A tryptophan on a strand, with a histidine and tyrosines nearby, marks this site on a TIGR02453 family protein from Eubacteriales. An 88-residue helical minibinder lies across this patch and a neighboring target helix.

Target sequence: MPFSQQSVDFLFENRLHDSREWFRDHKQTYAEQVTEPMKQLILDVAPAVLKIDPLIEINPARISRIYRDMRLNPDSIFRDHIWYTFSRTREQYHALPGFYFSIGAGGISYGCGYYCASAQSMQKLRRLILAGDDCFKEAFLAAEKLKGFEMFGDLYKRSKFPDQPEELRRWLDRKSIGFSLDASDPEIMFSDKLSQRVARDFKKLAPFYELCMKAEASPE

Starting binder: SLEAYLQRKYRKGETLRDILEELERTGITPEEIGSPEVSPAAVERLIKRRLIQLMDMGRRAEAKEVYRIMEEQGLRAAIIRLQELLRQ

Predicted complex (target, then binder):
């Protein structure tokens, strides 16, 4: 079952009302229009992700909560979006990259990367880039062919690698790194082919994921 | 975190002026609403995105007002009222 206009309308209205009573009274709509389609997308995408890395955990019960953390955000009860991360288990693999999918009132987003990389992870990654590692070359070429994706991760205000070509600095000068695609077009968001599109795009991101995992396996 | 990253992606404006500039950049005017080249669904999504921005600024009452106008009077009236609020 695909997402529908009712999915994004619920996310908007729940945020607009921002009321526990309203949410309780509409909890069946949340399940049917938002979380059930998300669980189905996770299950449909899972084979592609497991082919990239069989150690990634698939657990649809771990869809993000719609509630904000009120201790940090006392001005609102509800988020306007939910997400799911395809990653190895957290207990053993801190700060690893992952794939994600998110739906919000304004559209969908999905991609791969580090969302807050450790300095050690980025140092290891830069070592592979500067060495011209074959995994980096493959990831670089794959990234050149991506359509609709943007590289993300905060850049340093001043380059830490002024001696390097600009195309390498684009990778080297980031505090964290990943690729994301955003879409708000109903023909994309509400398609019964959305999970196939996401799976194909995750496959295109596999060289980047593999580069990151090679870096993580590197000694200090 | 992914939450922090997604939060930044869904927030564009920091001031009423920033939000107004984003809205005006779309090129859709109230007079164009109802024409065949302007999708009502696209206009509604555009308005709702701005209402979320207003709510994140602490202006939920104003967002609710525009939403009610949209339901009761239509998309043209909603966008006119939204522009008025953003020009404050």
């Amino acid at each position: 079952m695909p997402f529908s206009q009712q999915s994004v309308d619920f996310l908007f209205e729940n945020r607009l009302h921002d009321s526990r009573e309203w949410f309780r009274d509409h909890k069946q709509t949340y399940a049917e229009q938002v979380t059930e389609p998300m669980k189905q997308l996770i299950l449909d995408v899972a084979p592609a992700v497991l082919k990239i890395d069989p150690l990634i955990e698939i657990n649809p019960a771990r869809i993000s909560r719609i509630y904000r953390d009120m201790r940090l955000n006392p001005d609102s009860i509800f988020r306007d979006h939910i997400w799911y991360t395809f990653s190895r288990t957290r207990e053993q693999y801190h700060a690893l990259p992952g794939f994600y999918f998110s739906i919000g009132a304004g559209g969908i987003s999905y991609g791969c990367g580090y969302y807050c990389a450790s300095a050690q992870s980025m140092q290891k990654l830069r070592r592979l880039i500067l060495a011209g590692d074959d995994c980096f070359k493959e990831a670089f070429l794959a990234a050149e062919k991506l359509k609709g994706f943007e590289m993300f991760g905060d850049l340093y205000k001043r380059s830490k690698f002024p001696d390097q070509p600009e195309e390498l600095r684009r990778w080297l000068d980031r505090k964290s790194i990943g690729f994301s695609l955003d879409a708000s077009d109903p023909e994309i968001m509400f398609s019964d082919k959305l999970s196939q599109r996401v799976a194909r795009d995750f496959k295109k991101l596999a060289p980047f994921y593999e580069l990151c995992m090679k870096a993580e396996a590197s000694p200090e | 975190s992914l939450e922090a990253y997604l939060q930044r992606k869904y927030r564009k404006g920091e001031t009423l002026r920033d939000i107004l500039e984003e809205l005006e950049r779309t090129g859709i005017t109230p007079e164009e609403i109802g024409s065949p080249e302007v999708s009502p669904a696209a206009v509604e999504r555009l308005i709702k995105r701005r209402l979320i921005q207003l709510m994140d600024m602490g202006r939920r009452a104003e967002a609710k007002e525009v939403y009610r106008i949209m339901e009761e009077q239509g998309l043209r009236a909603a966008i006119i009222r939204l522009q008025e609020l953003l020009r404050q």

Every structure and effect here is computed, and no binding measurement is involved. Each step edits the baseline, the best binder so far, and its edits carry forward only if the prediction improves.

Would Y10F with D56R be expected to raise or lower binding? Binder Y10 rests on target H81, and D56 forms salt bridges with target R15 and R68.

Raise it, most likely, so both edits enter the baseline. F10 still rests on H81, R56 pairs with target D80, and binder Y5 gains packing on target Y115. The hydroxyl at 10 seems dispensable and the reversed charge finds a partner, though neither edit is tested alone.

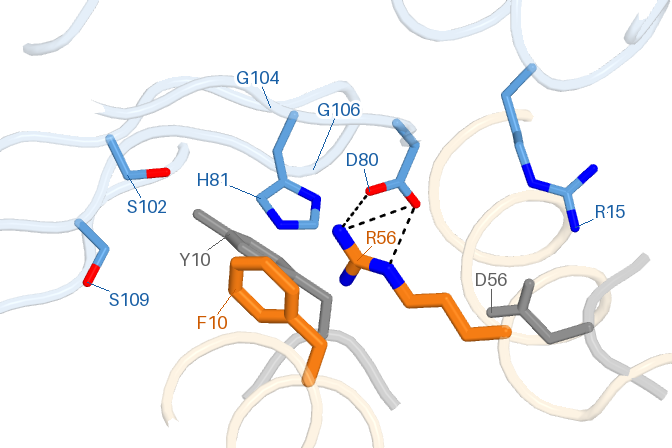
Y10F and D56R near target R15, D80 and H81, with old side chains gray, new ones orange and target residues blue. Throughout, dashed lines are the polar contacts of just the one model drawn; the text follows the consensus of the predictions, so the two can differ.

Binder L2 packs against target W83, Y100 and Y115, while A63 grazes target L16. L2I with A63M is predicted to make a better binder: agree or disagree?

Disagree; it is predicted to bind far worse. No reliable pose emerges. Isoleucine branches near the backbone and may fit the aromatic cluster poorly, or methionine may crowd position 63.

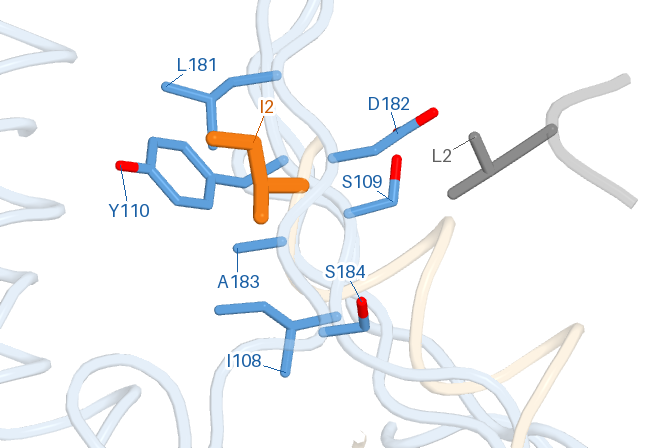
L2I overlaid on the earlier pose, near target I108, Y110 and L181.

Is R8G with K48M expected to lose affinity? Binder R8 has no lasting target contact, while K48 pairs with target D9 and lies against target F12.

Yes, predicted affinity falls sharply. The binder sits differently, with M48 on target L16. Methionine cannot keep the salt bridge, and glycine may loosen the first helix.

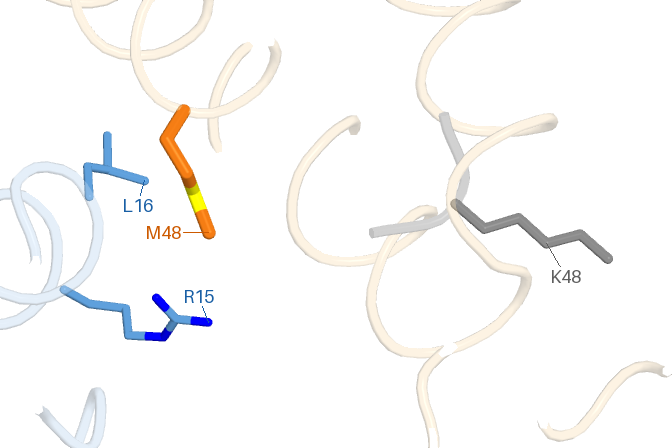
K48M near target R15 and L16, with the old binder overlaid on the new pose.

Binder L2 lies on target W83, Y100 and Y115, and E3 touches W83 while pairing with target R79. Is L2M with E3D predicted to raise or lower binding?

Raise it, by the prediction, and both edits join the baseline. Those contacts persist, and binder Y5 gains a hydrogen bond to Y100. Flexible methionine and a shorter acid may together let the helix settle more snugly.

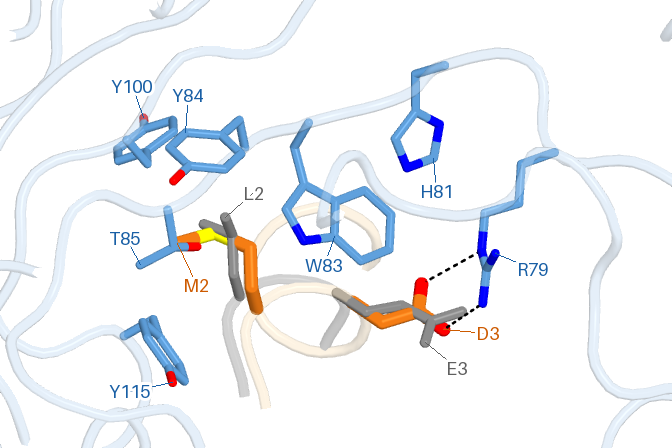
L2M and E3D near target R79, W83, Y100 and Y115.

Is it fair to claim that D3A with L51F is predicted to bind better? Binder D3 engages target R79 and W83, and L51 leans on target F12.

No; it is expected to bind much worse. Its placement becomes uncertain. Alanine gives up the charge pair, and phenylalanine may be too bulky beside F12.

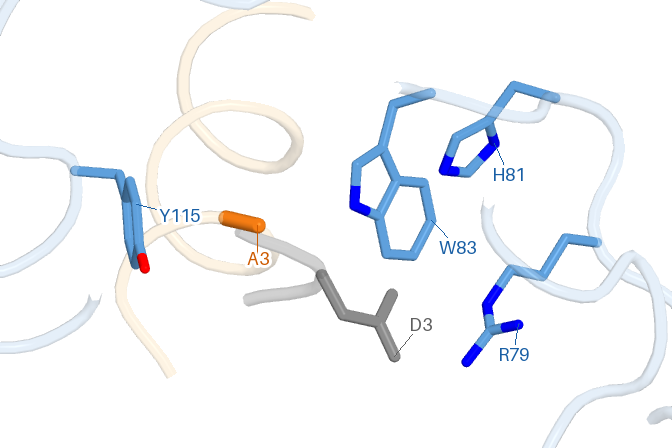
D3A overlaid on the earlier pose, near target R79 and W83.

Do S1N, Y5A, R8A and L51F together reduce computed affinity? Binder S1 brushes target Y115 and C116, and Y5 hydrogen-bonds to target Y100 while packing against it, Y115 and F152. R8 now pairs with target D154, and L51 meets target F12.

Yes, the predicted loss is large. The model finds no dependable pose. Removing a ring and a salt bridge could explain this, although L51F is again a suspect.

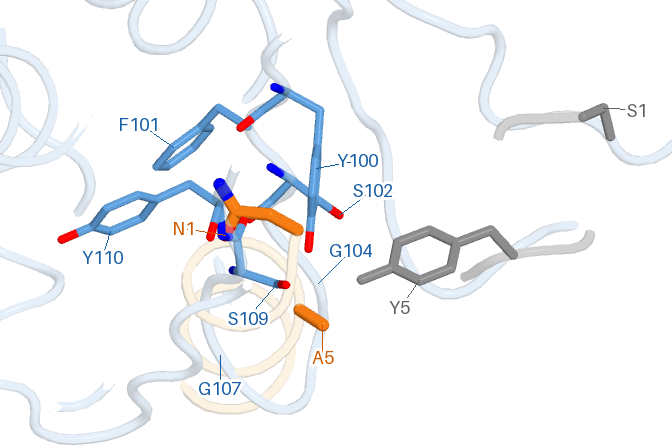
Y5A and S1N overlaid on the earlier pose, near target Y100, S102 and S109.

Binder R45 rests on target P186, and K48 engages target D9 and F12. Which way would R45T with K48F move predicted binding?

Far down, most likely. In a different pose, T45 has no steady partner and F48 lies on target R15 and L16. As with methionine at 48, losing the charge may free the helix from D9.

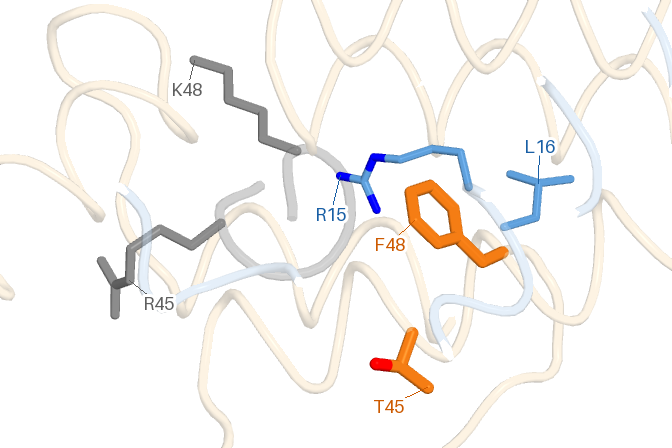
K48F and R45T with target R15 and L16, the old binder overlaid on the new pose.

Binder L6 nestles against target H81, W83 and S102, while Y67 covers target F12 and L16 and hydrogen-bonds to E13. L6I with Y67F improves modelled binding: agree or disagree?

Disagree; modelled binding is weaker. I6 no longer reaches S102, and F67 keeps its packing but lacks the hydroxyl for E13. Binder Y5 also loses its bond to target Y100 and binder F10 leaves H81, suggesting that the first helix sits less well.

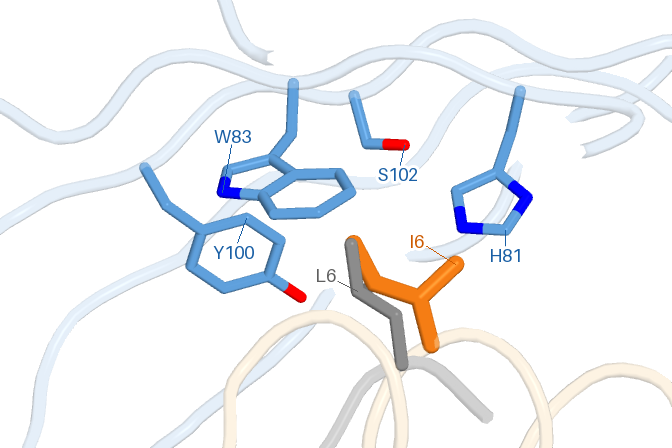
L6I near target H81, W83 and S102.

Is predicted affinity lost with S1I and Y5V? Binder S1 skims target Y115 and C116, and Y5 bonds to target Y100 and packs among Y100, Y115 and F152.

Yes, a great deal, by the prediction. I1 gains packing on Y115, but V5 keeps only Y115 and F152, and binder F10 slips off target H81. Valine is probably too short to replace a ring that also hydrogen-bonds.

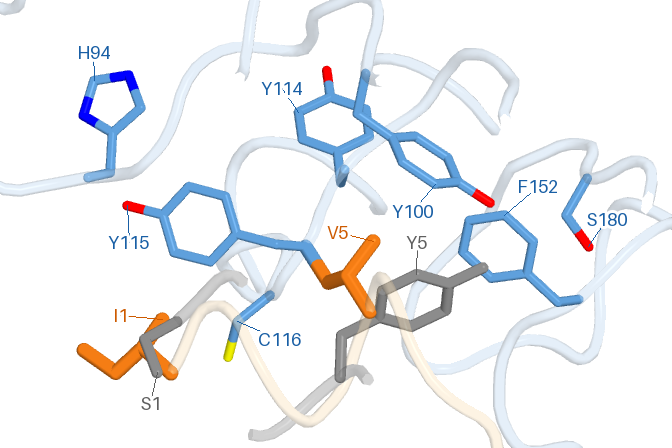
Y5V and S1I near target Y100, Y115 and F152.

Would M2L, K9Q, K48I and R60H be expected to raise or lower binding? Binder M2 sits on target W83, Y100 and Y115, K9 binds target S180 and D182, and K48 engages target D9 and F12. R60 bonds to the backbone of target L16 and H17 and touches D18, close to the similarly charged R15.

Lower it greatly, most likely. No trustworthy pose remains. Removing the lysines that pair with D182 and D9 may outweigh any relief of repulsion near R15.

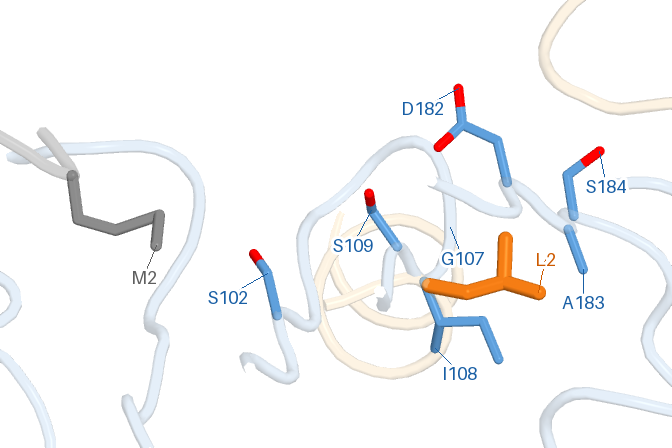
M2L overlaid on the earlier pose, near target S102, S109 and D182.

Binder Q7 grazes target R68, I52 packs on target F12 and A105, and A42 and A77 have no regular target partners. Q7N, A42I, I52T and A77E are expected to make a better binder: agree or disagree?

Agree, it is predicted to bind better, and all these edits enter the baseline. N7 hydrogen-bonds to R68, the smaller T52 keeps only A105, and I42 and E77 remain out of steady contact. The new bond may help, but the credit cannot be divided.

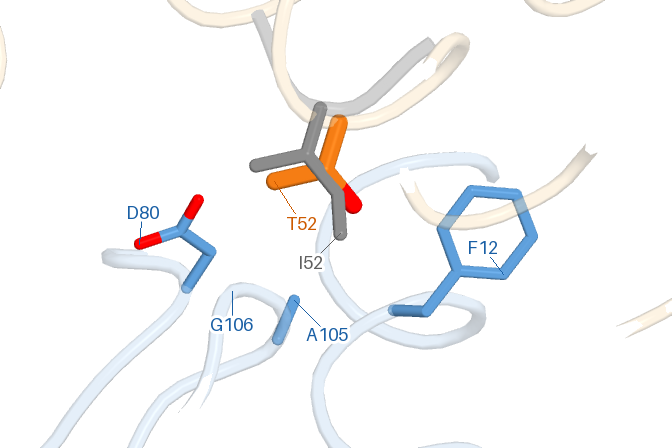
I52T near target F12, A105 and G106.

Does the variant with M2L, Y5W, T29S and A61R lose predicted affinity? Binder M2 and Y5 cover target W83, Y100, Y115 and F152 between them, with Y5 now hydrogen-bonded to both Y100 and S180. Binder T29 and A61 make no lasting target contact.

Yes, computed affinity drops steeply. The pose shifts, no edited residue holds the target steadily, and binder D3 and L6 come away from W83. The first helix appears to have lost its seat.

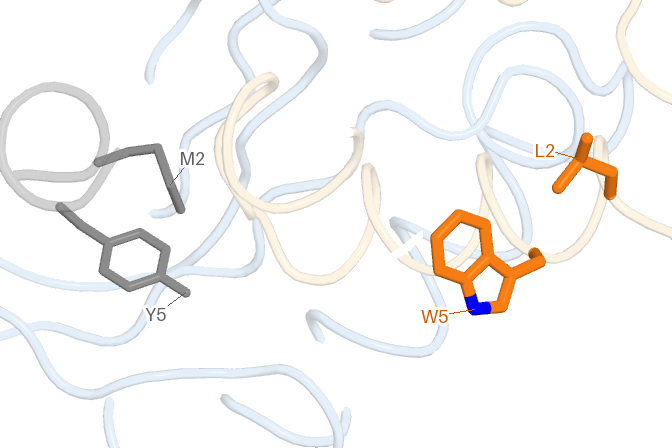
Y5W and M2L, with the old binder overlaid on the new pose and no target residue near enough to draw.

Are D3E, L6V, R49H and R56L predicted to raise or lower binding? Binder D3 engages target R79 and W83, L6 meets target H81, W83 and S102, R49 brushes target G106, and R56 pairs with target D80.

Lower it by a wide margin, most likely. The binder cannot be placed with confidence. Valine may underfill position 6, and leucine cannot pair with D80. Glutamate at 3 paired with R79 earlier, making it a less likely culprit.

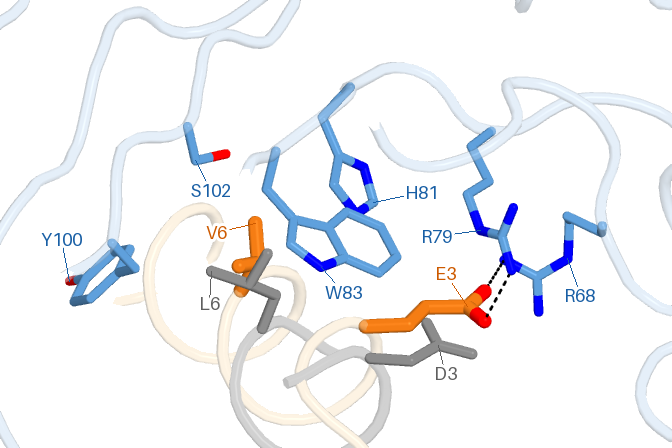
L6V and D3E near target R79, H81 and W83.

Binder L6 fits against target H81, W83 and S102, and F10 also rests on H81. Does the claim that L6W with F10S improves computed binding hold up?

No; predicted binding is far weaker. W6 leaves H81 and S102, packing instead on target W83, Y100, Y115 and F152, while S10 loses steady contact. The large ring seems to crowd binder M2 and Y5, which lose their packing and hydrogen bond, respectively, with Y100.

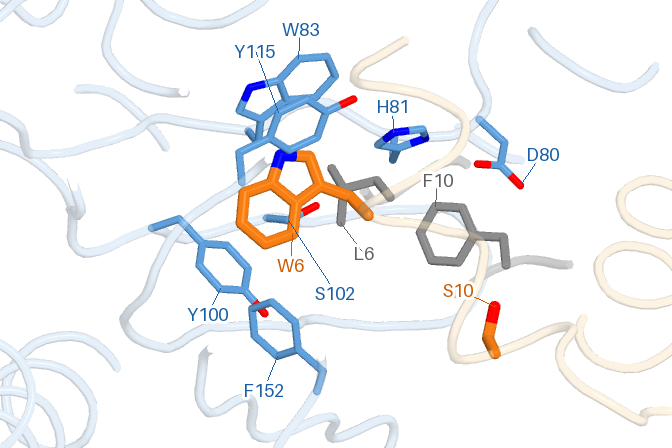
L6W and F10S near target H81, W83, Y100 and F152.

Does Y5Q with M55F sacrifice modelled affinity? Binder Y5 bonds to target Y100 and S180 and packs among Y100, Y115 and F152, while M55 spans target F12, R15 and L16.

Yes, the expected loss is large. Q5 retains Y115 and F152 but neither hydrogen bond, and F55 loses R15. Glutamine, though polar, apparently cannot stand in for a hydroxyl held on a rigid ring.

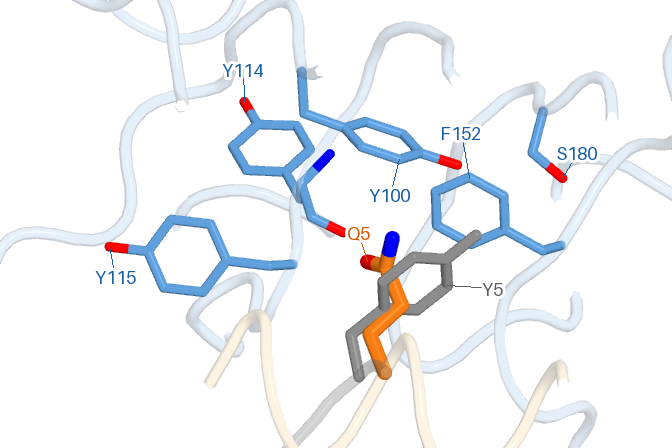
Y5Q near target Y100, Y115, F152 and S180.

Would M2L and Y5W alone be expected to raise or lower binding? Binder M2 lies on target W83, Y100 and Y115, and Y5 packs on Y100, Y115 and F152 while bonding to Y100 and S180.

Lower it, most likely, though less than with T29S and A61R added, a difference that no direct contact of theirs explains. W5 keeps the packing without the hydrogen bonds, L2 misses Y100, and binder R8 parts from target D154. Aromatic bulk alone seems insufficient here.

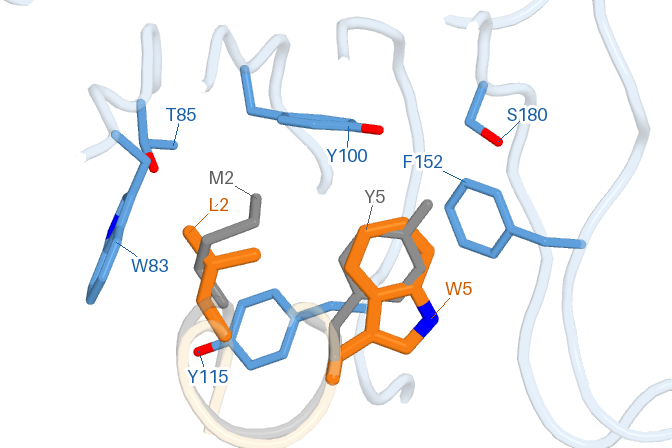
Y5W and M2L near target W83, Y100, Y115 and S180.

The best design carries L2M, E3D, Q7N, Y10F, A42I, I52T, D56R and A77E, and is predicted to bind far better than the start, with a confidently modelled interface.

Final binder: SMDAYLNRKFRKGETLRDILEELERTGITPEEIGSPEVSPAIVERLIKRRLTQLMRMGRRAEAKEVYRIMEEQGLREAIIRLQELLRQ

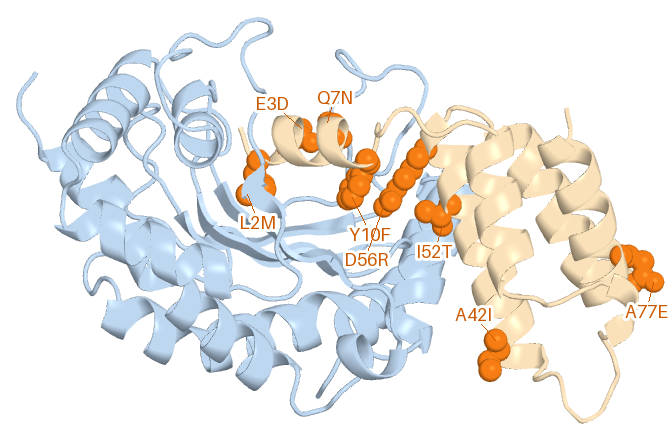
The final complex, target pale blue and binder pale orange, with changed side chains as orange spheres.

What does this target want from a binder?

The predictions favor a first helix fitted closely to the target's aromatic patch: flexible methionine at 2 over W83, Y100 and Y115, tyrosine at 5 bonding to Y100 and S180, leucine at 6 against H81, W83 and S102, and a ring at 10 on H81. Around it they favor polar pairs: binder D3, N7, R8, K9, K48 and R56 with target R79, R68, D154, D182, D9 and D80, respectively. Binder L51, M55 and Y67 cover the target helix around F12 and L16, with Y67 also bonding to E13.

Since edits always come in groups, each preference is an inference. The predictions argue against replacing Y5, putting isoleucine, valine or tryptophan at 6, enlarging L51 or M55 to phenylalanine, and trading the charge of K48 for a hydrophobic side chain.